# Shaping a minibinder for female-specific histamine-binding protein 2

The starting design is a 66-residue minibinder that lays its second and third helices against female-specific histamine-binding protein 2. All structures and binding outcomes here are computed rather than measured.

Target: MKLLILSLALVLALSQVKGNQPDWADEAANGAHQDAWKSLKADVENVYYMVKATYKNDPVWGNDFTCVGVMANDVNEDEKSIQAEFLFMNNADTNMQFATEKVTAVKMYGYNRENAFRYETEDGQVFTDVIAYSDDNCDVIYVPGTDGNEEGYELWTTDYDNIPANCLNKFNEYAVGRETRDVFTSACLE

Starting design: DDDEIAEILSRLPLSELKALLKAVRADHAAGRFPSDEDYERQLDIVKRAMYLRIVSELRERAERRQ

Backbone model:
Amino acid sequence: MKLLILSLALVLALSQVKGNQPDWADEAANGAHQDAWKSLKADVENVYYMVKATYKNDPVWGNDFTCVGVMANDVNEDEKSIQAEFLFMNNADTNMQFATEKVTAVKMYGYNRENAFRYETEDGQVFTDVIAYSDDNCDVIYVPGTDGNEEGYELWTTDYDNIPANCLNKFNEYAVGRETRDVFTSACLE
Amino acid sequence: DDDEIAEILSRLPLSELKALLKAVRADHAAGRFPSDEDYERQLDIVKRAMYLRIVSELRERAERRQ
Repeated sequence: MKLLILSLALVLALSQVKGNQPDWADEAANGAHQDAWKSLKADVENVYYMVKATYKNDPVWGNDFTCVGVMANDVNEDEKSIQAEFLFMNNADTNMQFATEKVTAVKMYGYNRENAFRYETEDGQVFTDVIAYSDDNCDVIYVPGTDGNEEGYELWTTDYDNIPANCLNKFNEYAVGRETRDVFTSACLE
Repeated sequence: DDDEIAEILSRLPLSELKALLKAVRADHAAGRFPSDEDYERQLDIVKRAMYLRIVSELRERAERRQ
């Protein structure tokens, strides 16, 4: 009992060391660019397109997904939630596909202000993604890969053909050493 | 024909298509559809119209930059 309790406590202490938390997850340093509720409400005003990603497969968007976009409706200020309409294509069906998800601004990594998105699908799947860096008309999103999905980064913009330099620079910085691919391109309009 | 209906609806502004989507969902929540299949068909028509509208607006934006 005593030896087992000590071993479990050591394992728990080691797992809570900052090794699971990205370096950019520092509210004092970066919180001004990580306001999830503000970013989520911007999806009501503009369609956002995923222009780059570091991973290929998603439980909702499928394998080798492309042409991903999102628009929002039904703002609930009290819950800090919206109804999100995703569009996407994948290797199983190159016709445009749709998914509806409830998206709620939530807190991750001990933040005092909501810095993350909790997605709920119509069939009850749940995912949480974190804002790494957000600015006007663009977001860099981190997918922790803790919900049965792939870990990686996404770059979203309101203009797929003109990526703001500040978000592109942050995406390249945070995604260093990872394979990057284009997701929404002019091919999506054909 | 559902494709023809979606094409016609796609001539509406995206803001109006989002309002229509919300209305279709509200009608479903209120039990105003005879079946879930009828609801899903109408929801699909509106979503397809929204996609067509997005593509149209992106193409127009691209042409203005030429």

On helix 2, the binder's K18, K22 and R25 make polar contacts with the target's backbone and acidic side chains. On helix 3, M50, Y51, I54, V55 and L58 cover a largely hydrophobic surface. Each design below edits the best design so far and is compared with it.

## 1. Positions 47 and 61

Suppose someone changes K to W at position 47 and R to H at position 61. Would that be an upgrade for binding?

Prediction: No, a downgrade. W47 still rests on target F98 but lacks lysine's salt bridge to E85 and hydrogen bond to T100. Binder I54 also leaves target M71, while position 61 remains marginal. The bulky tryptophan may fit poorly, though either edit could contribute.

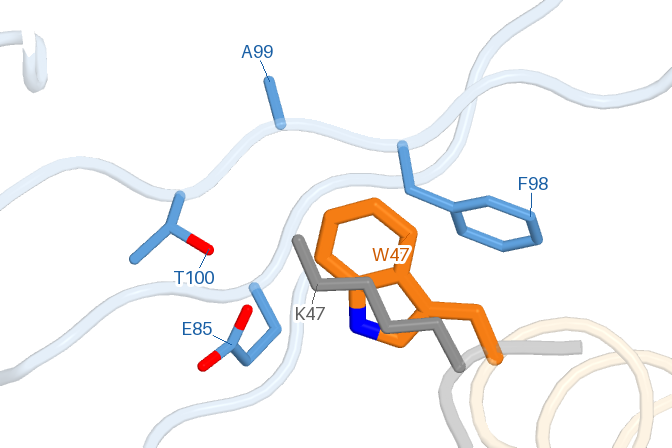
K to W at position 47, with the old side chain gray, the new one orange, and target residues including E85, F98 and T100 blue. Only one of the repeated predictions is pictured each time, with dashes for its possible hydrogen bonds; the text counts only contacts that most of the models share.

## 2. Positions 18 and 58

Could K to P at position 18 and L to D at position 58 boost affinity?

Prediction: No, they likely reduce it sharply. Proline loses K18's hydrogen bonds to target V44, A72 and N73. D58 loses target Y49 and F184 and puts a negative charge near D161, and the binder shifts. Both the missing bonds and the repulsion are plausible costs.

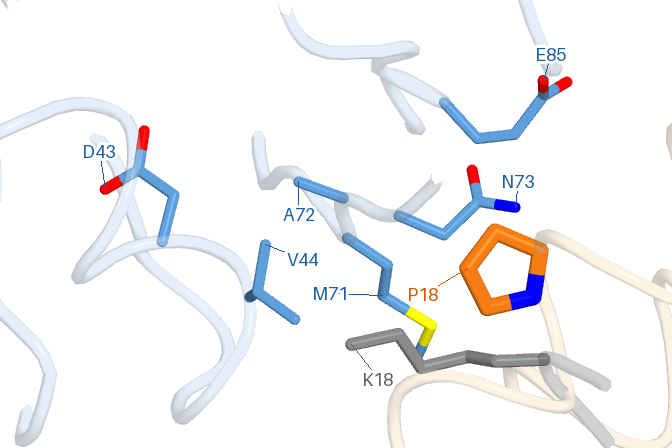
K to P at position 18, beside target V44, A72 and N73.

## 3. Positions 50 and 58

Would M to L at position 50 and L to Y at position 58 give a better binder?

Prediction: No, a much worse one. L50 keeps target M71, but Y58 trades target Y49 and F184 for S186. Binder K18 also loses hydrogen bonds. Tyrosine may be too large for leucine's niche.

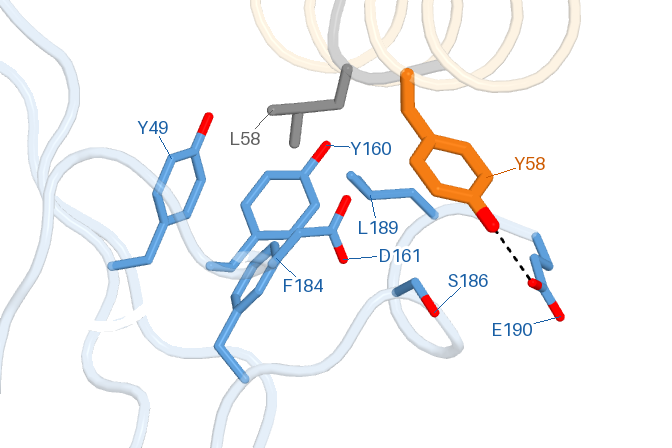
L to Y at position 58, among target Y49, Y160, F184 and S186.

## 4. Positions 22 and 58

Would K to R at position 22 and L to M at position 58 raise or lower binding?

Prediction: Lower it greatly, most likely. R22 exchanges a salt bridge with target D74 for a hydrogen bond to N73. M58 meets the same target residues as leucine, so the contacts do not readily explain so large a drop.

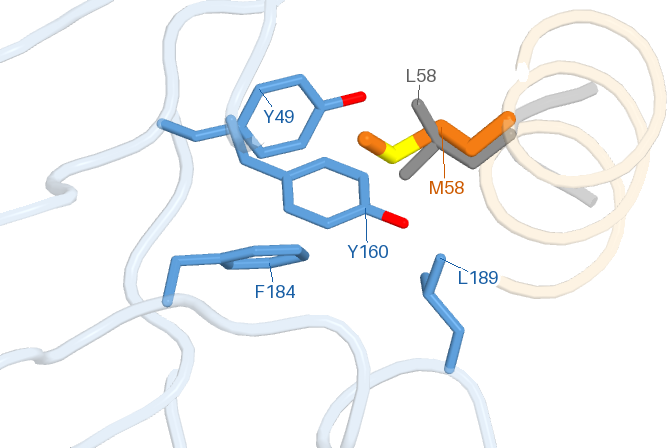
L to M at position 58, among target Y49, Y160, F184 and L189.

## 5. Positions 25 and 58

Suppose the edits are R to Q at position 25 and L to V at position 58. Is that an upgrade?

Prediction: No, a large downgrade. No reliable bound arrangement emerges. Glutamine lacks the charge for R25's salt bridge to target E85, and valine may be too short to fill leucine's place.

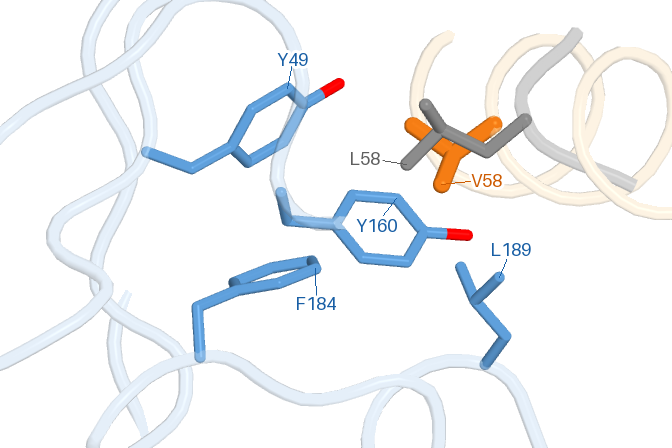
L to V at position 58, with target Y49, Y160, F184 and L189.

## 6. Positions 22 and 47

Could K to R at position 22 and K to L at position 47 strengthen binding?

Prediction: Yes, they likely do, and both carry forward. R22 again bonds to target N73. L47 gives up lysine's polar contacts but stays on target F98, whose ring may suit a compact hydrophobic partner. Since R22 is tolerated here, methionine looks the likelier problem in design 4.

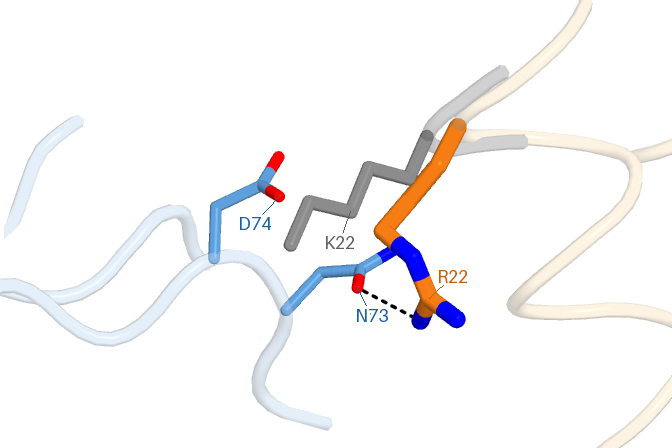
K to R at position 22, beside target N73 and D74.

## 7. Positions 43 and 50

Would ordering L to R at position 43 and M to I at position 50 yield a better binder?

Prediction: Yes, a better one, and both edits stay. On helix 3, R43 grazes target E122, where leucine had no lasting contact. I50, like methionine, sits against target M71, though binder I54 loses that contact. Binder K18 and R22 engage target N73 more fully, which may help, but neither edit can be credited alone.

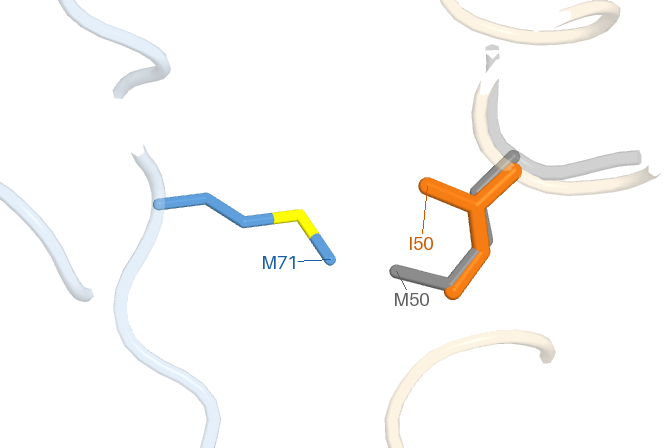
M to I at position 50, beside target M71.

## 8. Positions 18 and 21

Should K to Y at position 18 and L to Q at position 21 raise or lower binding?

Prediction: Lower it substantially. The binder cannot be placed with confidence. Tyrosine probably cannot reproduce K18's bonds to the backbone of target V44 and A72, and glutamine may disturb L21's fit against target E85.

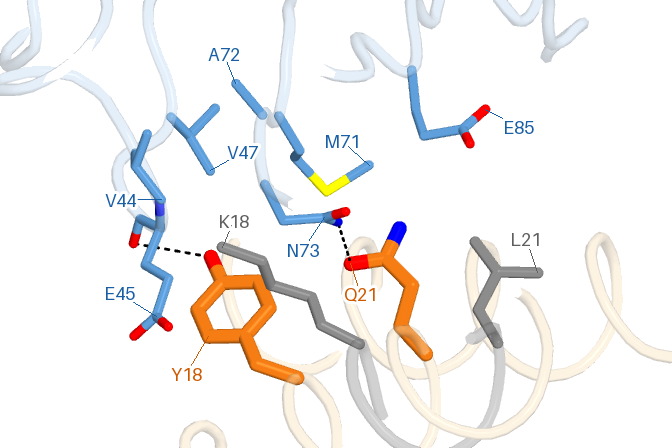
K to Y at position 18 and L to Q at position 21, with target V44, A72, N73 and E85.

## 9. Positions 25 and 48

Suppose someone changes R to I at position 25 and R to M at position 48. Would binding improve?

Prediction: No, this is a downgrade. I25 loses the salt bridge to target E85 and the hydrogen bond to T100. M48 settles onto target F98, which arginine only brushed, but apparently does not make up for those polar contacts.

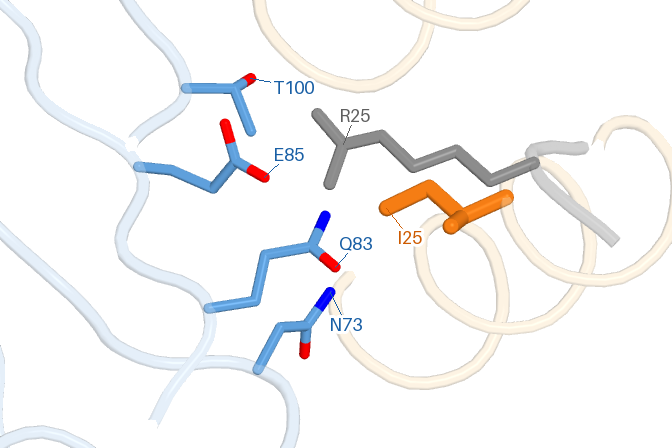
R to I at position 25, near target Q83, E85 and T100.

## 10. Positions 51 and 59

Could Y to R at position 51 and R to T at position 59 boost affinity?

Prediction: No, they likely cut it severely. The complex has no dependable structure. Arginine would put a charge where Y51 lay on target M96 and F98, and threonine may not reach the backbone of target L189 as R59 did.

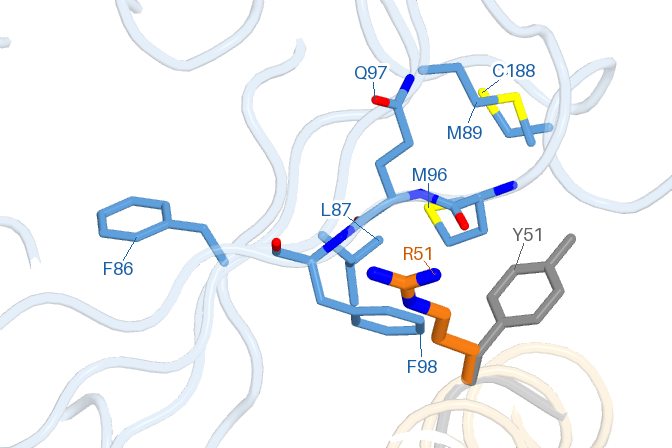
Y to R at position 51, laid onto the earlier design's pose beside target L87, M96 and F98.

## 11. Positions 14 and 65

Would L to R at position 14 and R to H at position 65 make a better binder?

Prediction: No, a far worse one. Its position on the target is uncertain. Histidine probably forfeits R65's salt bridges to target D159 and D161. L14, on helix 2, only skims target V47 and M71, but a charge there might upset that greasy patch or the binder's fold.

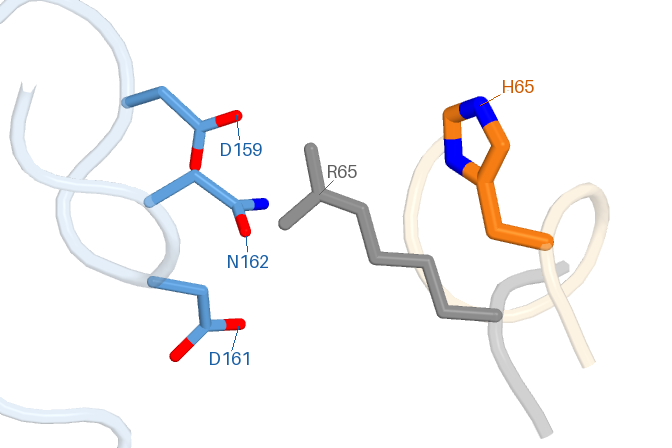
R to H at position 65, with target D159, D161 and N162.

## 12. Positions 25 and 58

Would R to Q at position 25 and L to W at position 58 move binding up or down?

Prediction: Down, most likely. Q25 bonds to target Q83 in place of E85 and T100. W58 leaves target Y49 and F184 for S186 and E190, and the binder shifts, perhaps to accommodate the large ring.

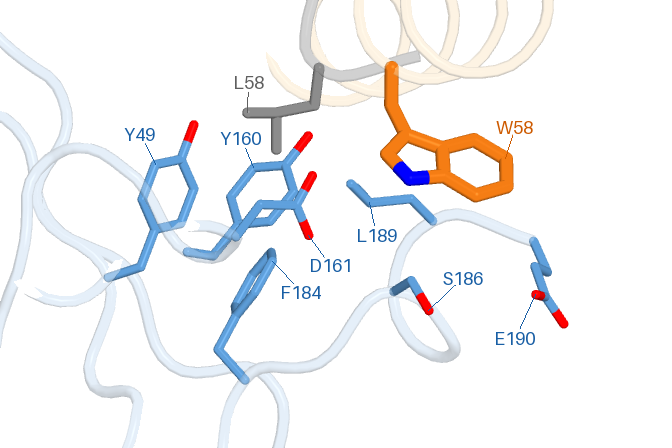
L to W at position 58, among target Y49, Y160, F184 and E190.

## 13. Positions 44 and 51

Suppose the edits are D to Y at position 44 and Y to W at position 51. Is that an upgrade?

Prediction: Yes, an upgrade, and both are kept. Y44, on helix 3, reaches target F98, whereas aspartate had no stable partner. W51 retains target M96 and F98 and adds L87 and F184. Binder R43 takes over R25's hydrogen bond to target T100. Wider hydrophobic coverage plausibly explains the pair's gain.

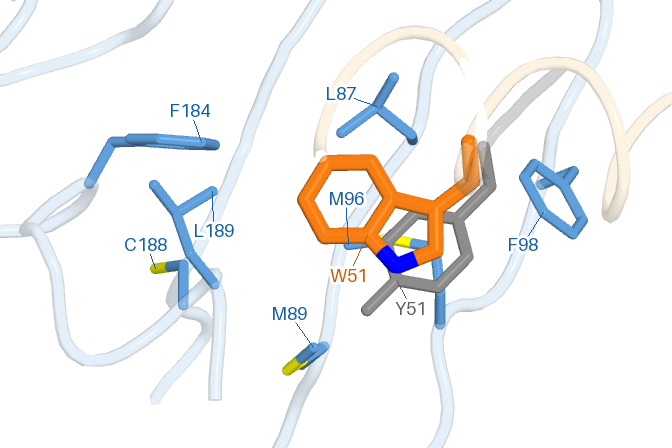
Y to W at position 51, among target L87, M96, F98 and F184.

## 14. Positions 14 and 61

Could L to W at position 14 and R to Y at position 61 tighten binding?

Prediction: No, they likely weaken it. W14 leans more firmly on target M71, and Y61 bonds to target D159 instead of T158's backbone. Binder K18 loses its packing against target N73, but the contacts offer no clear explanation.

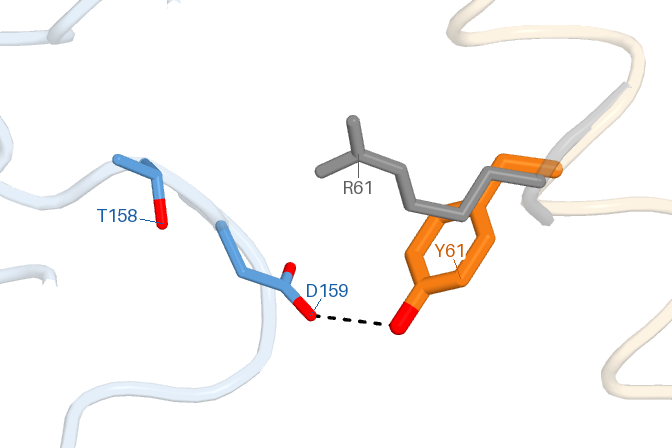
R to Y at position 61, beside target T158 and D159.

## 15. Positions 48 and 65

Would R to V at position 48 and R to L at position 65 deliver a better binder?

Prediction: No, a roughly equivalent one, so neither edit is kept. V48 rests on target F98, and L65 loses the salt bridge to target D159. Binder R61 picks up that bridge, possibly compensating.

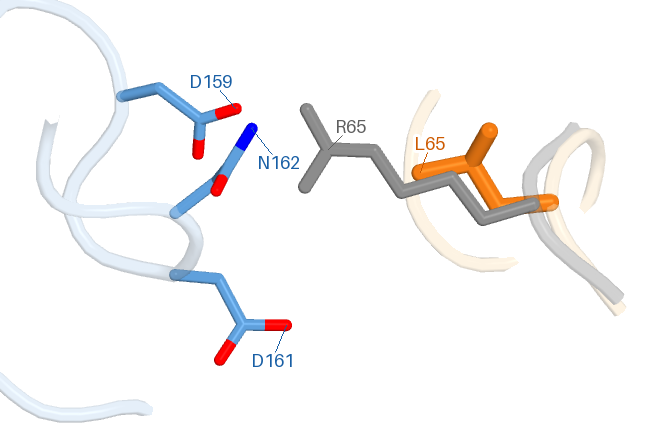
R to L at position 65, with target D159, D161 and N162.

## 16. Positions 21 and 65

Would L to F at position 21 and R to K at position 65 raise or lower binding?

Prediction: Lower it a great deal, most likely. F21 still meets target E85, while K65 loses target D159 and only grazes D161. The binder shifts, and its K18 loses the backbone of target V44 and A72. The larger ring may displace helix 2.

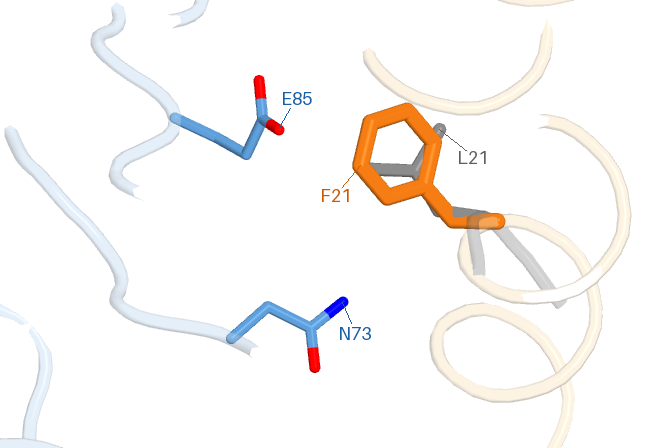
L to F at position 21, beside target N73 and E85.

## What the target wants

Design 13 is the best overall, with a confidently modelled interface and far better predicted binding than the start. It combines the edits of designs 6, 7 and 13.

Final design: DDDEIAEILSRLPLSELKALLRAVRADHAAGRFPSDEDYERQRYIVLRAIWLRIVSELRERAERRQ

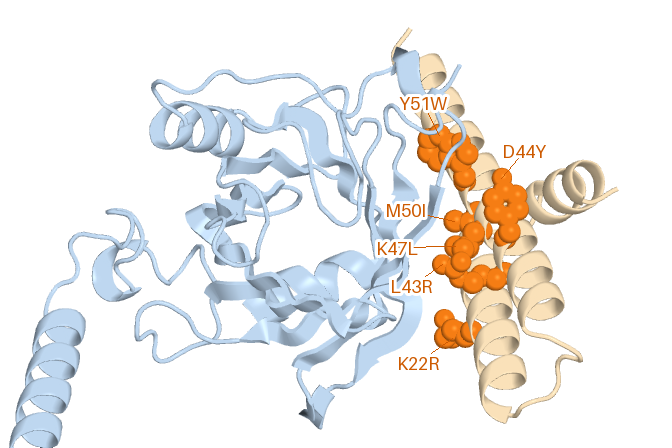
The final complex, with the target pale blue, the binder pale orange and side chains that differ from the start as orange spheres.

The predictions favor a hydrophobic face on helix 3: Y44 and L47 against target F98, I50 against target M71, and a large aromatic, W51, across target L87, M96, F98 and F184. They favor keeping leucine at binder position 58, among target Y49, Y160, F184 and L189. Every design replacing it fares worse, whether the substitute is charged, smaller, aromatic or more flexible.

On helix 2, they favor long, positively charged hydrogen-bond donors: K18 for the target backbone, R22 for target N73, and R25 for target Q83 and E122, with L21 retained among them. An arginine near target D159 appears welcome, and either position 61 or 65 may supply it.

Because the edits come in pairs, lessons about single positions remain inferences. With that caution, the predictions argue against replacing K18 or L58, making position 21 bulkier or polar, removing R25's charge, enlarging L14, or putting charge into the hydrophobic patches.